Scientist: The surface this antibody Fv covers on ribonuclease inhibitor takes in helices, a strand and their connecting loops.

The target sequence is: MKLDIQCEQLSDARWTELLPLIQQYEVVRLDDCGLTEVRCKDIGSALQANPSLTELSLRTNELGDGGVLLVLQGLQSPTCKIQKLSLQNCCLTEAGCSVLPG

The starting binder is: VH: EVQLVESGGGVVQPGGSLRLSCAASGFLSSHFNPHWVRQAPGKGLEWVSVIEVEGGNTYYADSVKGRFSISRDDSKNSLYLQMNSLRTEDTALYYCAKMQILELDDGEPSIAYMAVWGQGTTVTVSS VL: QSVLTQPPSASGTPGQRVTISCSGSSSSFGELAVNWYQQLPGTAPKLLIYSNFIRFSGVPDRFSGSKSGTSASLAISGLQSEDEADYYCAAVEGEYREVFGGGTKLTVL

Predicted complex (target, then binder):
């Protein structure tokens, strides 16, 4: 199952509907969706519980260092199947760039 | 609970052979690249070999090329290291480990680390 | 292939800050991500830091990593007696080979 949303500002109600899918789907892409650090806590928890995830994209969301770390923490389980991660344009401060190796 | 358990170590004379096994439990091993890493007595860690999940490509440290062969059996959730033409410098504690690899965007180094290690199996090569 | 150089030993007293350096021989080291592993006596290595800076789950925030050019550092603040261990830096050359430094034996005085 694949979730792919681009260029959509997600209301709180819509976000609540998407969280179960983020927890279950093999491919999750939420690019340019107005996501912030606040929602990364929900994402991190959903990813930690997702046994099927192979690809995650959160490009062009203002996550910051804190948001990126919450996402990475959700992916550290040795049962996680993730292979591809896209976080381009997610750190808007100098400190934000320091949590990714590039 | 995620576990890696190595076995098959022992004492062998130079020129001999051994086959190491690593059994995995508690996770889907087909999604992590499995490695062998060794540690000679009183020495540091030395990477030995990997077999890729995709395509089954194998790679070896120069010190063991042509003598060691890594393989896997996904039906048994197991990893193997066939060691031939053993030398005294192959004496070490042999670990299997699973490497998490995350491919990032263009121009960025991948995120890769060994998060799961076994406790090791000892190989002693002595006359 | 890169060669990673660490001091063979380091020491400190409880409560102090200790740093362990790691330098690469290859010109490409600056582009490689550095991992740090702790090996307590008689045990398998345990991941502390990955991608230069990122603490692995469960690692206390008194452990930190940094990288500048051809050198990386592990810092341990508020040193405790249980930190006495061997510490290894490592770099992944490509996605499937991890090259380890020679290790640093940390003694807590």
């Amino acid at each position: 199952m694949k979730l792919d949303i681009q260029c959509e500002q997600l209301s709180d109600a819509r976000w609540t509907e998407l969280l179960p899918l983020i927890q279950q789907y093999e491919v999750v892409r939420l690019d340019d969706c107005g996501l912030t650090e606040v929602r990364c806590k929900d994402i991190g928890s959903a990813l930690q519980a997702n046994p099927s995830l192979t690809e995650l994209s959160l490009r062009t969301n203002e996550l910051g260092d804190g948001g990126v770390l919450l996402v990475l923490q959700g992916l550290q389980s040795p049962t996680c199947k993730i292979q591809k991660l896209s976080l381009q344009n997610c750190c808007l401060t100098e400190a934000g760039c320091s949590v990714l190796p590039g | 609970e995620v576990q890696l358990v190595e076995s098959g170590g022992g004492v062998v004379q130079p020129g001999g052979s051994l086959r190491l096994s690593c059994a995995a439990s508690g996770f889907l091993s087909s999604h992590f690249n499995p490695h062998w890493v060794r540690q000679a007595p009183g020495k540091g860690l030395e990477w030995v070999s990997v077999i890729e999940v995709e395509g089954g490509n194998t790679y070896y440290a120069d010190s063991v090329k042509g003598r060691f062969s890594i393989s896997r059996d996904d039906s048994k959730n197991s990893l193997y290291l066939q060691m031939n033409s053993l030398r005294t410098e192959d004496t070490a504690l042999y670990y299997c480990a699973k490497m998490q690899i995350l491919e990032l965007d263009d121009g960025e180094p991948s995120i890769a680390y060994m998060a799961v290690w076994g406790q090791g199996t000892t190989v002693t090569v002595s006359s | 292939q890169s060669v990673l150089t660490q001091p063979p030993s380091a020491s400190g007293t409880p409560g102090q800050r200790v740093t362990i350096s790691c330098s690469g021989s290859s010109s490409s080291f600056g582009e490689l991500a550095v991992n740090w592993y702790q090996q307590l006596p008689g045990t398998a290595p345990k991941l502390l830091i990955y991608s230069n800076f990122i603490r692995f789950s469960g690692v206390p925030d008194r452990f930190s990593g940094s990288k500048s050019g051809t050198s990386a550092s592990l810092a341990i603040s508020g040193l405790q007696s249980e930190d006495e261990a061997d510490y290894y830096c490592a770099a992944v050359e490509g996605e499937y080979r991890e090259v380890f430094g020679g290790g640093t034996k940390l003694t807590v005085l």

Colleague: The structures and binding changes we discuss all come from computation, not lab measurement. H: and L: mark the binder's heavy and light chains, target residues have no prefix, and numbering runs sequentially along each chain. Initially, CDR-H3 lies along target residues 83 to 88, while the light chain covers Leu69, Gln76, Ser98 and Pro101.

Scientist: The first trial puts threonine in place of H:Ile111, arginine in place of L:Ser51, tryptophan in place of L:Phe53 and tyrosine in place of L:Phe56. Would that tighten or loosen the grip?

Colleague: Loosen it greatly, by prediction. No reliable pose emerges. In the parent sequence, our best so far, L:Ser51 grazes Pro101 and L:Phe53 rests on Ser98. Larger side chains might crowd that edge, but no single change can be blamed.

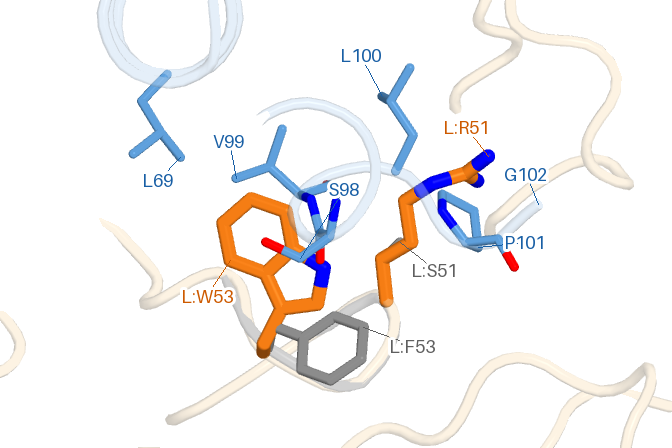
Tryptophan at L:53 and arginine at L:51 are overlaid on the earlier pose near Ser98 and Pro101, with old side chains gray, new ones orange and target residues blue. Here and below, any dashes link polar atoms that lie close in one sampled model; the discussion ignores those that don't recur across predictions.

Scientist: Tell me what leucine in place of H:Gln100, glycine in place of H:Asp105, asparagine in place of L:Ser51 and glycine in place of L:Phe56 do to affinity.

Colleague: They lower predicted affinity sharply, leaving the pose uncertain. H:Asp105 hydrogen-bonds to Ser86 and the Leu87 backbone, and L:Phe56 lies against Gln76. Glycine has no side chain for either job.

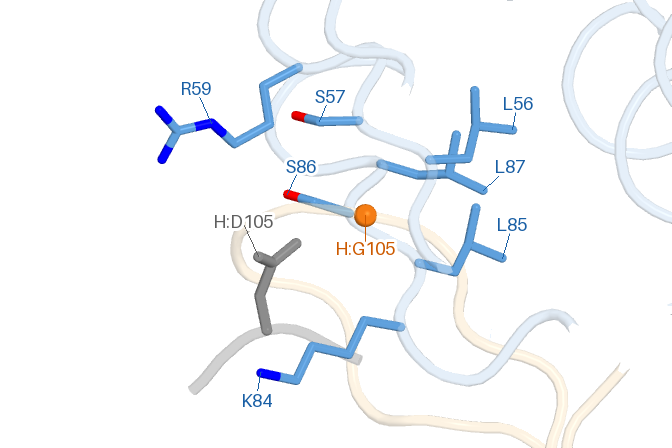
Glycine at H:105 is overlaid on the earlier pose beside Ser86 and Leu87.

Scientist: Is it correct that serine in place of H:Gly26, arginine in place of H:Glu103, alanine in place of H:Tyr113 and tyrosine in place of L:Asn52 outperform the parent sequence?

Colleague: No, they are predicted to underperform badly, with no trustworthy pose. H:Glu103 pairs with Gln83 and Leu85 through its backbone, which arginine could also do, and the other positions make only glancing contact. The contacts don't explain this one.

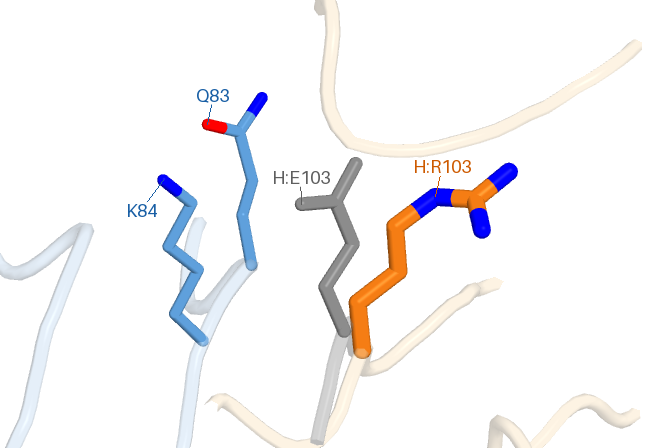
Arginine at H:103 appears with Gln83 and Lys84.

Scientist: Briefly: tyrosine in place of H:His31, serine in place of H:Phe32, phenylalanine in place of H:Asp105, glutamine in place of L:Tyr50, and binding?

Colleague: Severely impaired, in a prediction that settles on no pose. These positions meet Lys81, Pro78, Ser86 and Gln76 respectively, so widely spaced supports are disturbed together. Phenylalanine also lacks aspartate's hydrogen-bonding oxygens.

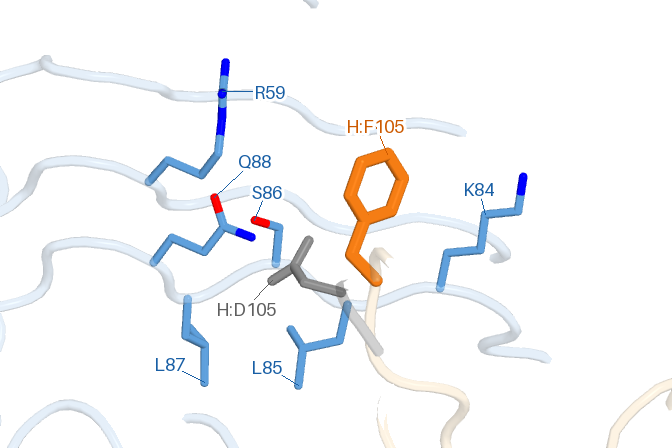
Phenylalanine at H:105 is drawn with Ser86, Leu87 and Gln88.

Scientist: How would isoleucine in place of H:Leu102, proline in place of H:Asp105 and threonine in place of L:Ser57 change the interaction?

Colleague: They are expected to weaken it. Proline still touches Ser86 and Gln88 but loses aspartate's hydrogen bonds. H:Ile102 keeps Ile82 and trades Gln83 and Leu85 for Lys84. Threonine adds a hydrogen bond to Gln76, apparently too little to compensate.

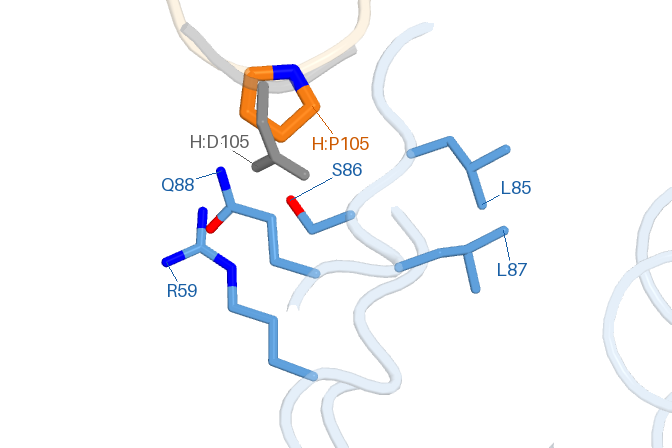
Proline at H:105 is shown near Ser86, Leu87 and Gln88.

Scientist: Would isoleucine in place of H:Leu104, methionine in place of H:Asp105, valine in place of L:Phe53 and tyrosine in place of L:Ile54 tighten or loosen the grip?

Colleague: The modelled grip is much looser. H:Ile104 stays on Leu85, and the tyrosine extends from Leu69 to Leu72 and residues 99 to 101. But methionine gives up the Ser86 and Leu87 hydrogen bonds, valine leaves Ser98, and L:Tyr50 stops pressing on Gln76. New contacts need not mean a better fit.

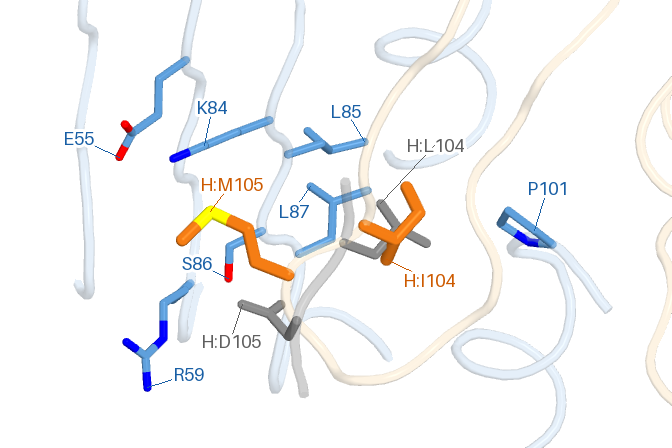
Methionine at H:105 and isoleucine at H:104 appear with Lys84, Leu85 and Ser86.

Scientist: Tell me what leucine in place of H:Gln100, lysine in place of H:Leu102, tyrosine in place of H:Leu104 and tyrosine in place of H:Pro109 do to affinity.

Colleague: Computed affinity falls steeply, and no dependable pose remains. The original leucines cover hydrophobic Ile82 and Leu85, where a charge and a bulky ring plausibly fit poorly.

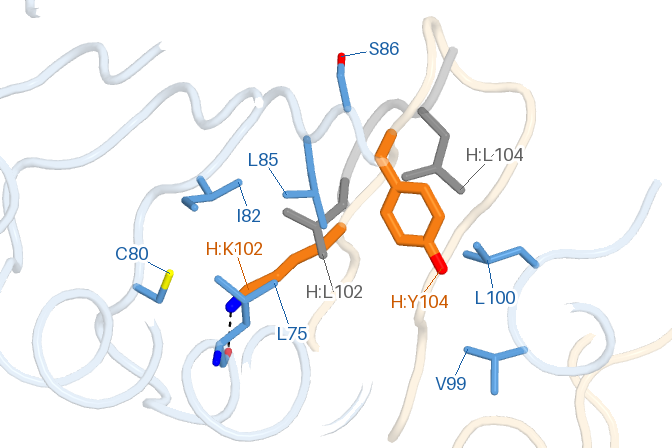
Lysine at H:102 and tyrosine at H:104 are drawn near Ile82 and Leu85.

Scientist: Is it correct that tyrosine in place of H:Glu103, proline in place of H:Asp105, leucine in place of H:Tyr113 and phenylalanine in place of L:Ile54 beat the parent sequence?

Colleague: No, they fall far short in the prediction, without a credible pose. Both H:103 and H:105 hydrogen-bond along the target strand, and proline, which restricts the backbone and lacks its amide hydrogen, may disrupt that arrangement.

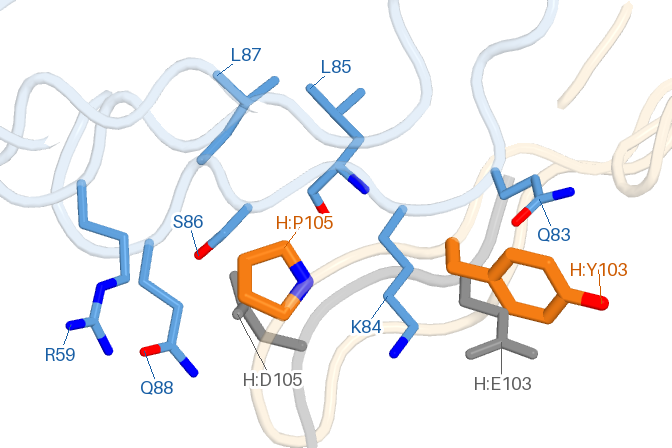
Proline at H:105 and tyrosine at H:103 are overlaid on the earlier pose along Gln83 to Gln88.

Scientist: Briefly: arginine in place of H:Val53, leucine in place of H:Ile101, isoleucine in place of H:Leu104, arginine in place of L:Glu31, and binding?

Colleague: Predicted binding improves, and this becomes the parent sequence. H:Arg53 reaches Gln83, where valine had no steady contact, and H:Ile104 adds Leu100 to Leu85. H:Phe32 shifts onto Cys80 and Lys81, and H:Lys98 bonds to the Pro78 backbone, though H:Asp105 loses its Ser86 bond. The same isoleucine featured in an earlier losing set, so the credit belongs to the combination.

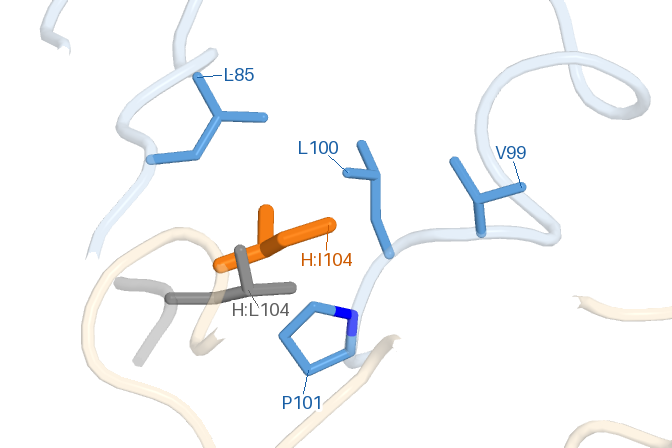
Isoleucine at H:104 is shown with Leu85 and Leu100.

Scientist: How would aspartate in place of H:Glu103, serine in place of H:Ile111, leucine in place of L:Phe56 and lysine in place of L:Ser57 change the interaction?

Colleague: They would greatly weaken it, according to a prediction with no clear pose. H:Ile111 covers Leu72, which small, polar serine would probably do poorly, and both light-chain changes alter residues holding Gln76.

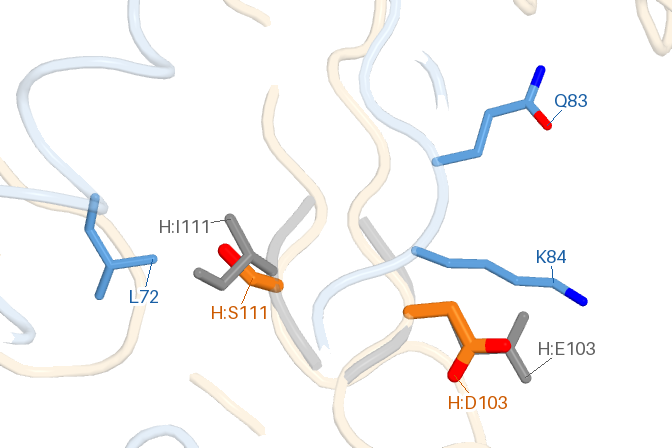
Aspartate at H:103 and serine at H:111 appear with Leu72, Gln83 and Lys84.

Scientist: Would arginine in place of H:Asp105, isoleucine in place of H:Tyr113, leucine in place of L:Phe53 and glutamine in place of L:Ser57 tighten or loosen the grip?

Colleague: Loosen it, as modelled. Aspartate bonds to the backbone at Leu85, Leu87 and Gln88, whereas arginine only brushes Gln88. That loss may outweigh the closer contacts H:Ile113 makes with Leu75 and L:Gln57 with Gln76.

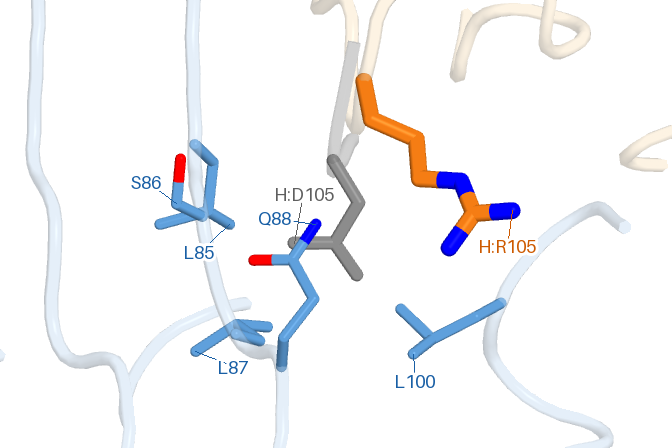
Arginine at H:105 is drawn with Leu85, Leu87 and Gln88.

Scientist: Tell me what threonine in place of H:Leu28, leucine in place of H:Pro109 and phenylalanine in place of H:Tyr113 do to affinity.

Colleague: They lower the expected affinity. H:Leu109 gains Leu100 and Gly102, but H:113 loses its faint contact with Leu75 and Gln76, and H:Asp105 loses its Gln88 backbone bond. Removing proline might unsettle the loop.

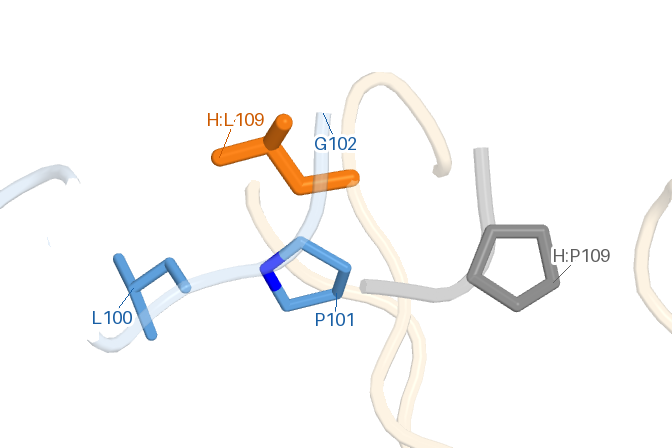
Leucine at H:109 appears near Leu100 and Gly102, with the old binder overlaid on the new pose.

Scientist: Is it correct that valine in place of H:Leu102, glutamine in place of H:Glu103, asparagine in place of H:Ala115 and asparagine in place of L:Phe53 outperform the parent sequence?

Colleague: Yes, they are predicted to, and they carry forward. Glutamine keeps the backbone pairing with Gln83 and Leu85, so the negative charge appears dispensable. Valine retains Ile82 and Lys84 while covering less of the strand, H:Asn115 skims Pro78, and L:53 withdraws from Val99. These contacts offer no clear reason for the gain.

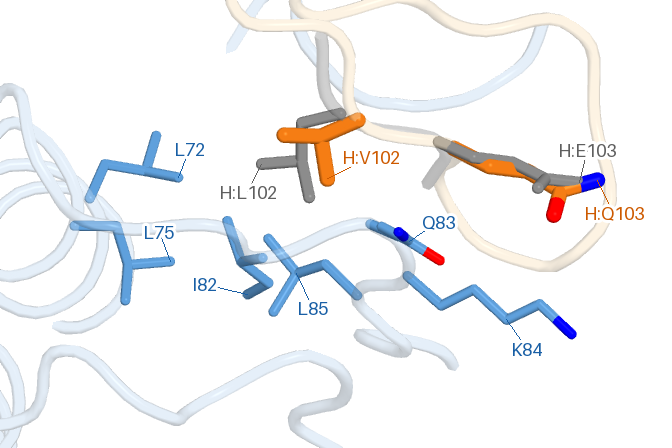
Valine at H:102 and glutamine at H:103 are shown along Ile82 to Leu85.

Scientist: Briefly: aspartate in place of H:His31, phenylalanine in place of H:Tyr113, valine in place of L:Ile54, and binding?

Colleague: Computed binding improves, giving a new parent sequence. Histidine merely rested on Lys81, while aspartate adds a salt bridge. H:Phe113 settles onto Leu75 and Gln76, and L:Val54 fits against Leu69, Leu72, Gln73 and Val99, where isoleucine made only light contact. Phenylalanine lost contact in the earlier set containing it, so its fit seems to depend on accompanying changes.

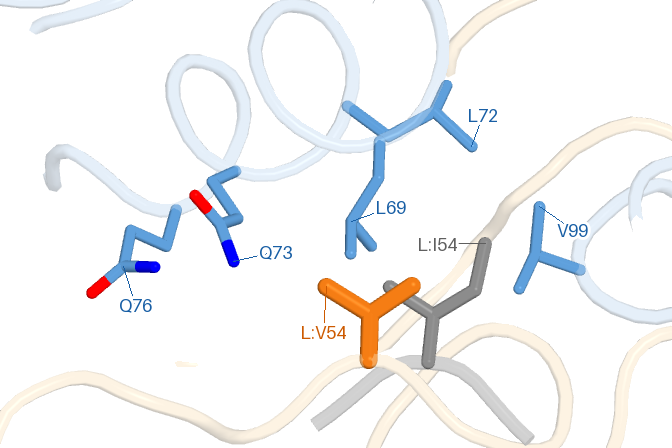
Valine at L:54 appears with Leu69, Leu72, Gln73 and Val99.

Scientist: How would serine in place of H:Gly107, serine in place of L:Asn53 and valine in place of L:Tyr96 change the interaction?

Colleague: They are predicted to strengthen it, and all are kept. L:53 only grazes Val99 before and after, and the others make no steady contact. H:Gln100 gains a hydrogen bond to the Leu75 backbone, so the effect may be indirect.

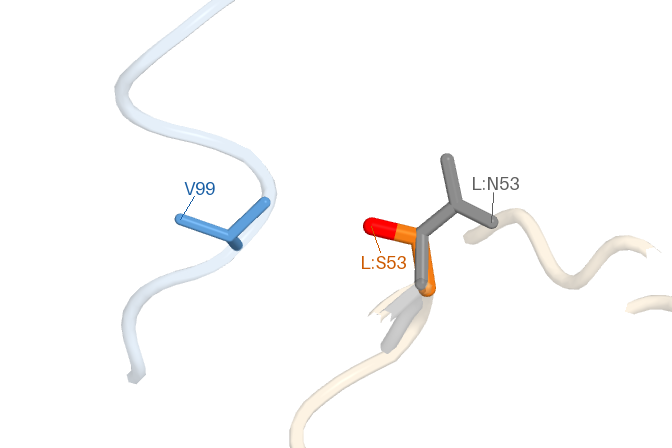
Serine at L:53 is drawn beside Val99.

Scientist: Would leucine in place of H:Ser110, lysine in place of L:Phe56 and tyrosine in place of L:Ser57 tighten or loosen the grip?

Colleague: Loosen it, by prediction. Tyrosine adds contact with Gln73 and Gln76, but flexible lysine scarcely meets Gln76, where the flat ring lay against it. H:Gln100 also loses its Leu75 bond.

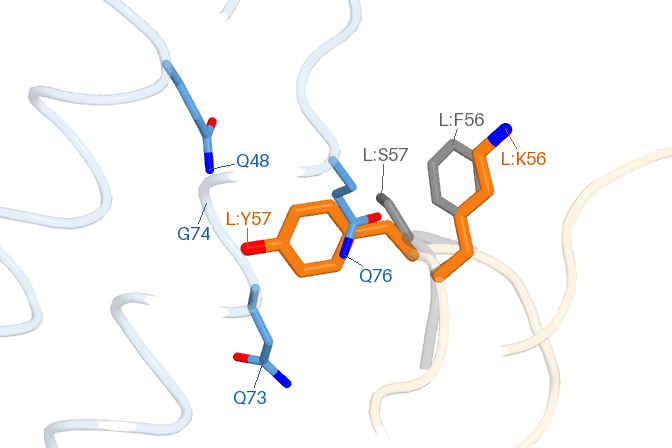
Tyrosine at L:57 and lysine at L:56 appear with Gln73 and Gln76.

Scientist: Tell me what methionine in place of H:Phe113, methionine in place of H:Val116, threonine in place of L:Arg31 and phenylalanine in place of L:Ala33 do to affinity.

Colleague: Modelled affinity drops sharply. H:Met113 hardly reaches Leu75, and threonine loses the backbone bond L:Arg31 now makes with Gly102. L:Phe33 spreads from Pro101 onto Val99 and Leu100, possibly displacing H:Pro109 and H:Ile111, which both leave Pro101.

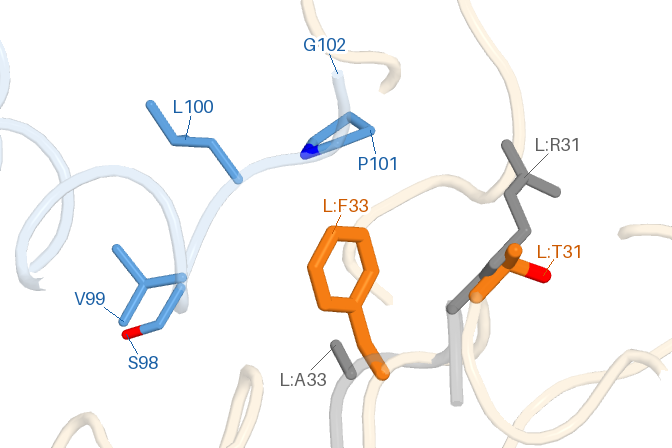
Phenylalanine at L:33 and threonine at L:31 are shown along Val99 to Gly102.

Scientist: Is it correct that tyrosine in place of H:Val102, phenylalanine in place of H:Asp106 and phenylalanine in place of L:Asn52 beat the parent sequence?

Colleague: No, predicted binding is far weaker. Tyrosine keeps Ile82 and adds Gln83 and Leu85 but abandons Leu75, as do H:Ile111 and H:Phe113, suggesting the ring pries that patch open. L:Phe52 also loses asparagine's hydrogen bond to the Ser98 backbone.

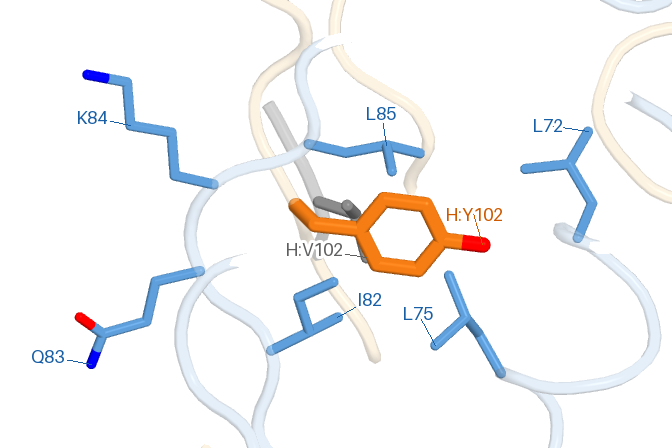
Tyrosine at H:102 is drawn with Leu75, Ile82, Gln83 and Leu85.

Scientist: Which design is best overall?

Colleague: The one completed by H:Ser107, L:Ser53 and L:Val96. It has a confidently modelled interface and is predicted to bind far better than the start.

Its sequence is: VH: EVQLVESGGGVVQPGGSLRLSCAASGFLSSDFNPHWVRQAPGKGLEWVSVIEREGGNTYYADSVKGRFSISRDDSKNSLYLQMNSLRTEDTALYYCAKMQLVQIDDSEPSIAFMNVWGQGTTVTVSS VL: QSVLTQPPSASGTPGQRVTISCSGSSSSFGRLAVNWYQQLPGTAPKLLIYSNSVRFSGVPDRFSGSKSGTSASLAISGLQSEDEADYYCAAVEGEVREVFGGGTKLTVL

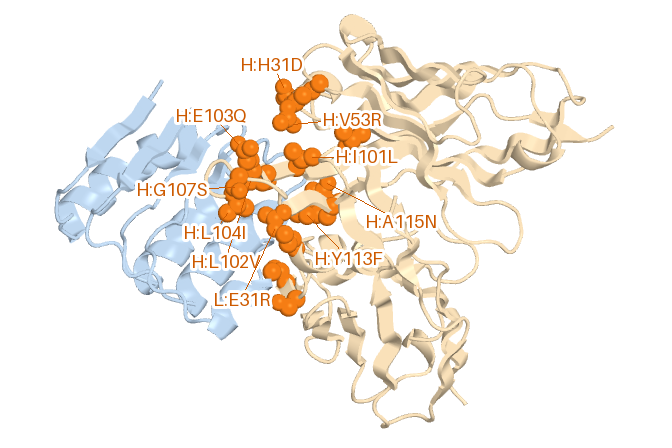
The whole final complex shows the target in pale blue, the binder in pale orange and side chains differing from the start as orange spheres.

Scientist: So what does this target want from a binder?

Colleague: Changes always came in groups, so individual preferences are inferences. The predictions favor CDR-H3 pairing its backbone with the target strand, with glutamine at H:103 and aspartate at H:105. Every set replacing that aspartate fares worse. Around Leu75, Ile82 and Leu85 they favor hydrophobic side chains: compact ones at H:102, H:104 and H:111, and phenylalanine at H:113.

They also favor aspartate at H:31 facing Lys81, arginine at H:53 against Gln83, and valine at L:54 by Leu69 and Val99. Gln76 suits L:Tyr50, L:Phe56 and L:Ser57, while the Ser98 to Pro101 edge suits small polar residues at L:51 to L:53, alanine at L:33 and proline at H:109. They argue against bulky rings at H:102, L:33 or L:52, and against trading backbone hydrogen bonds for extra surface contact.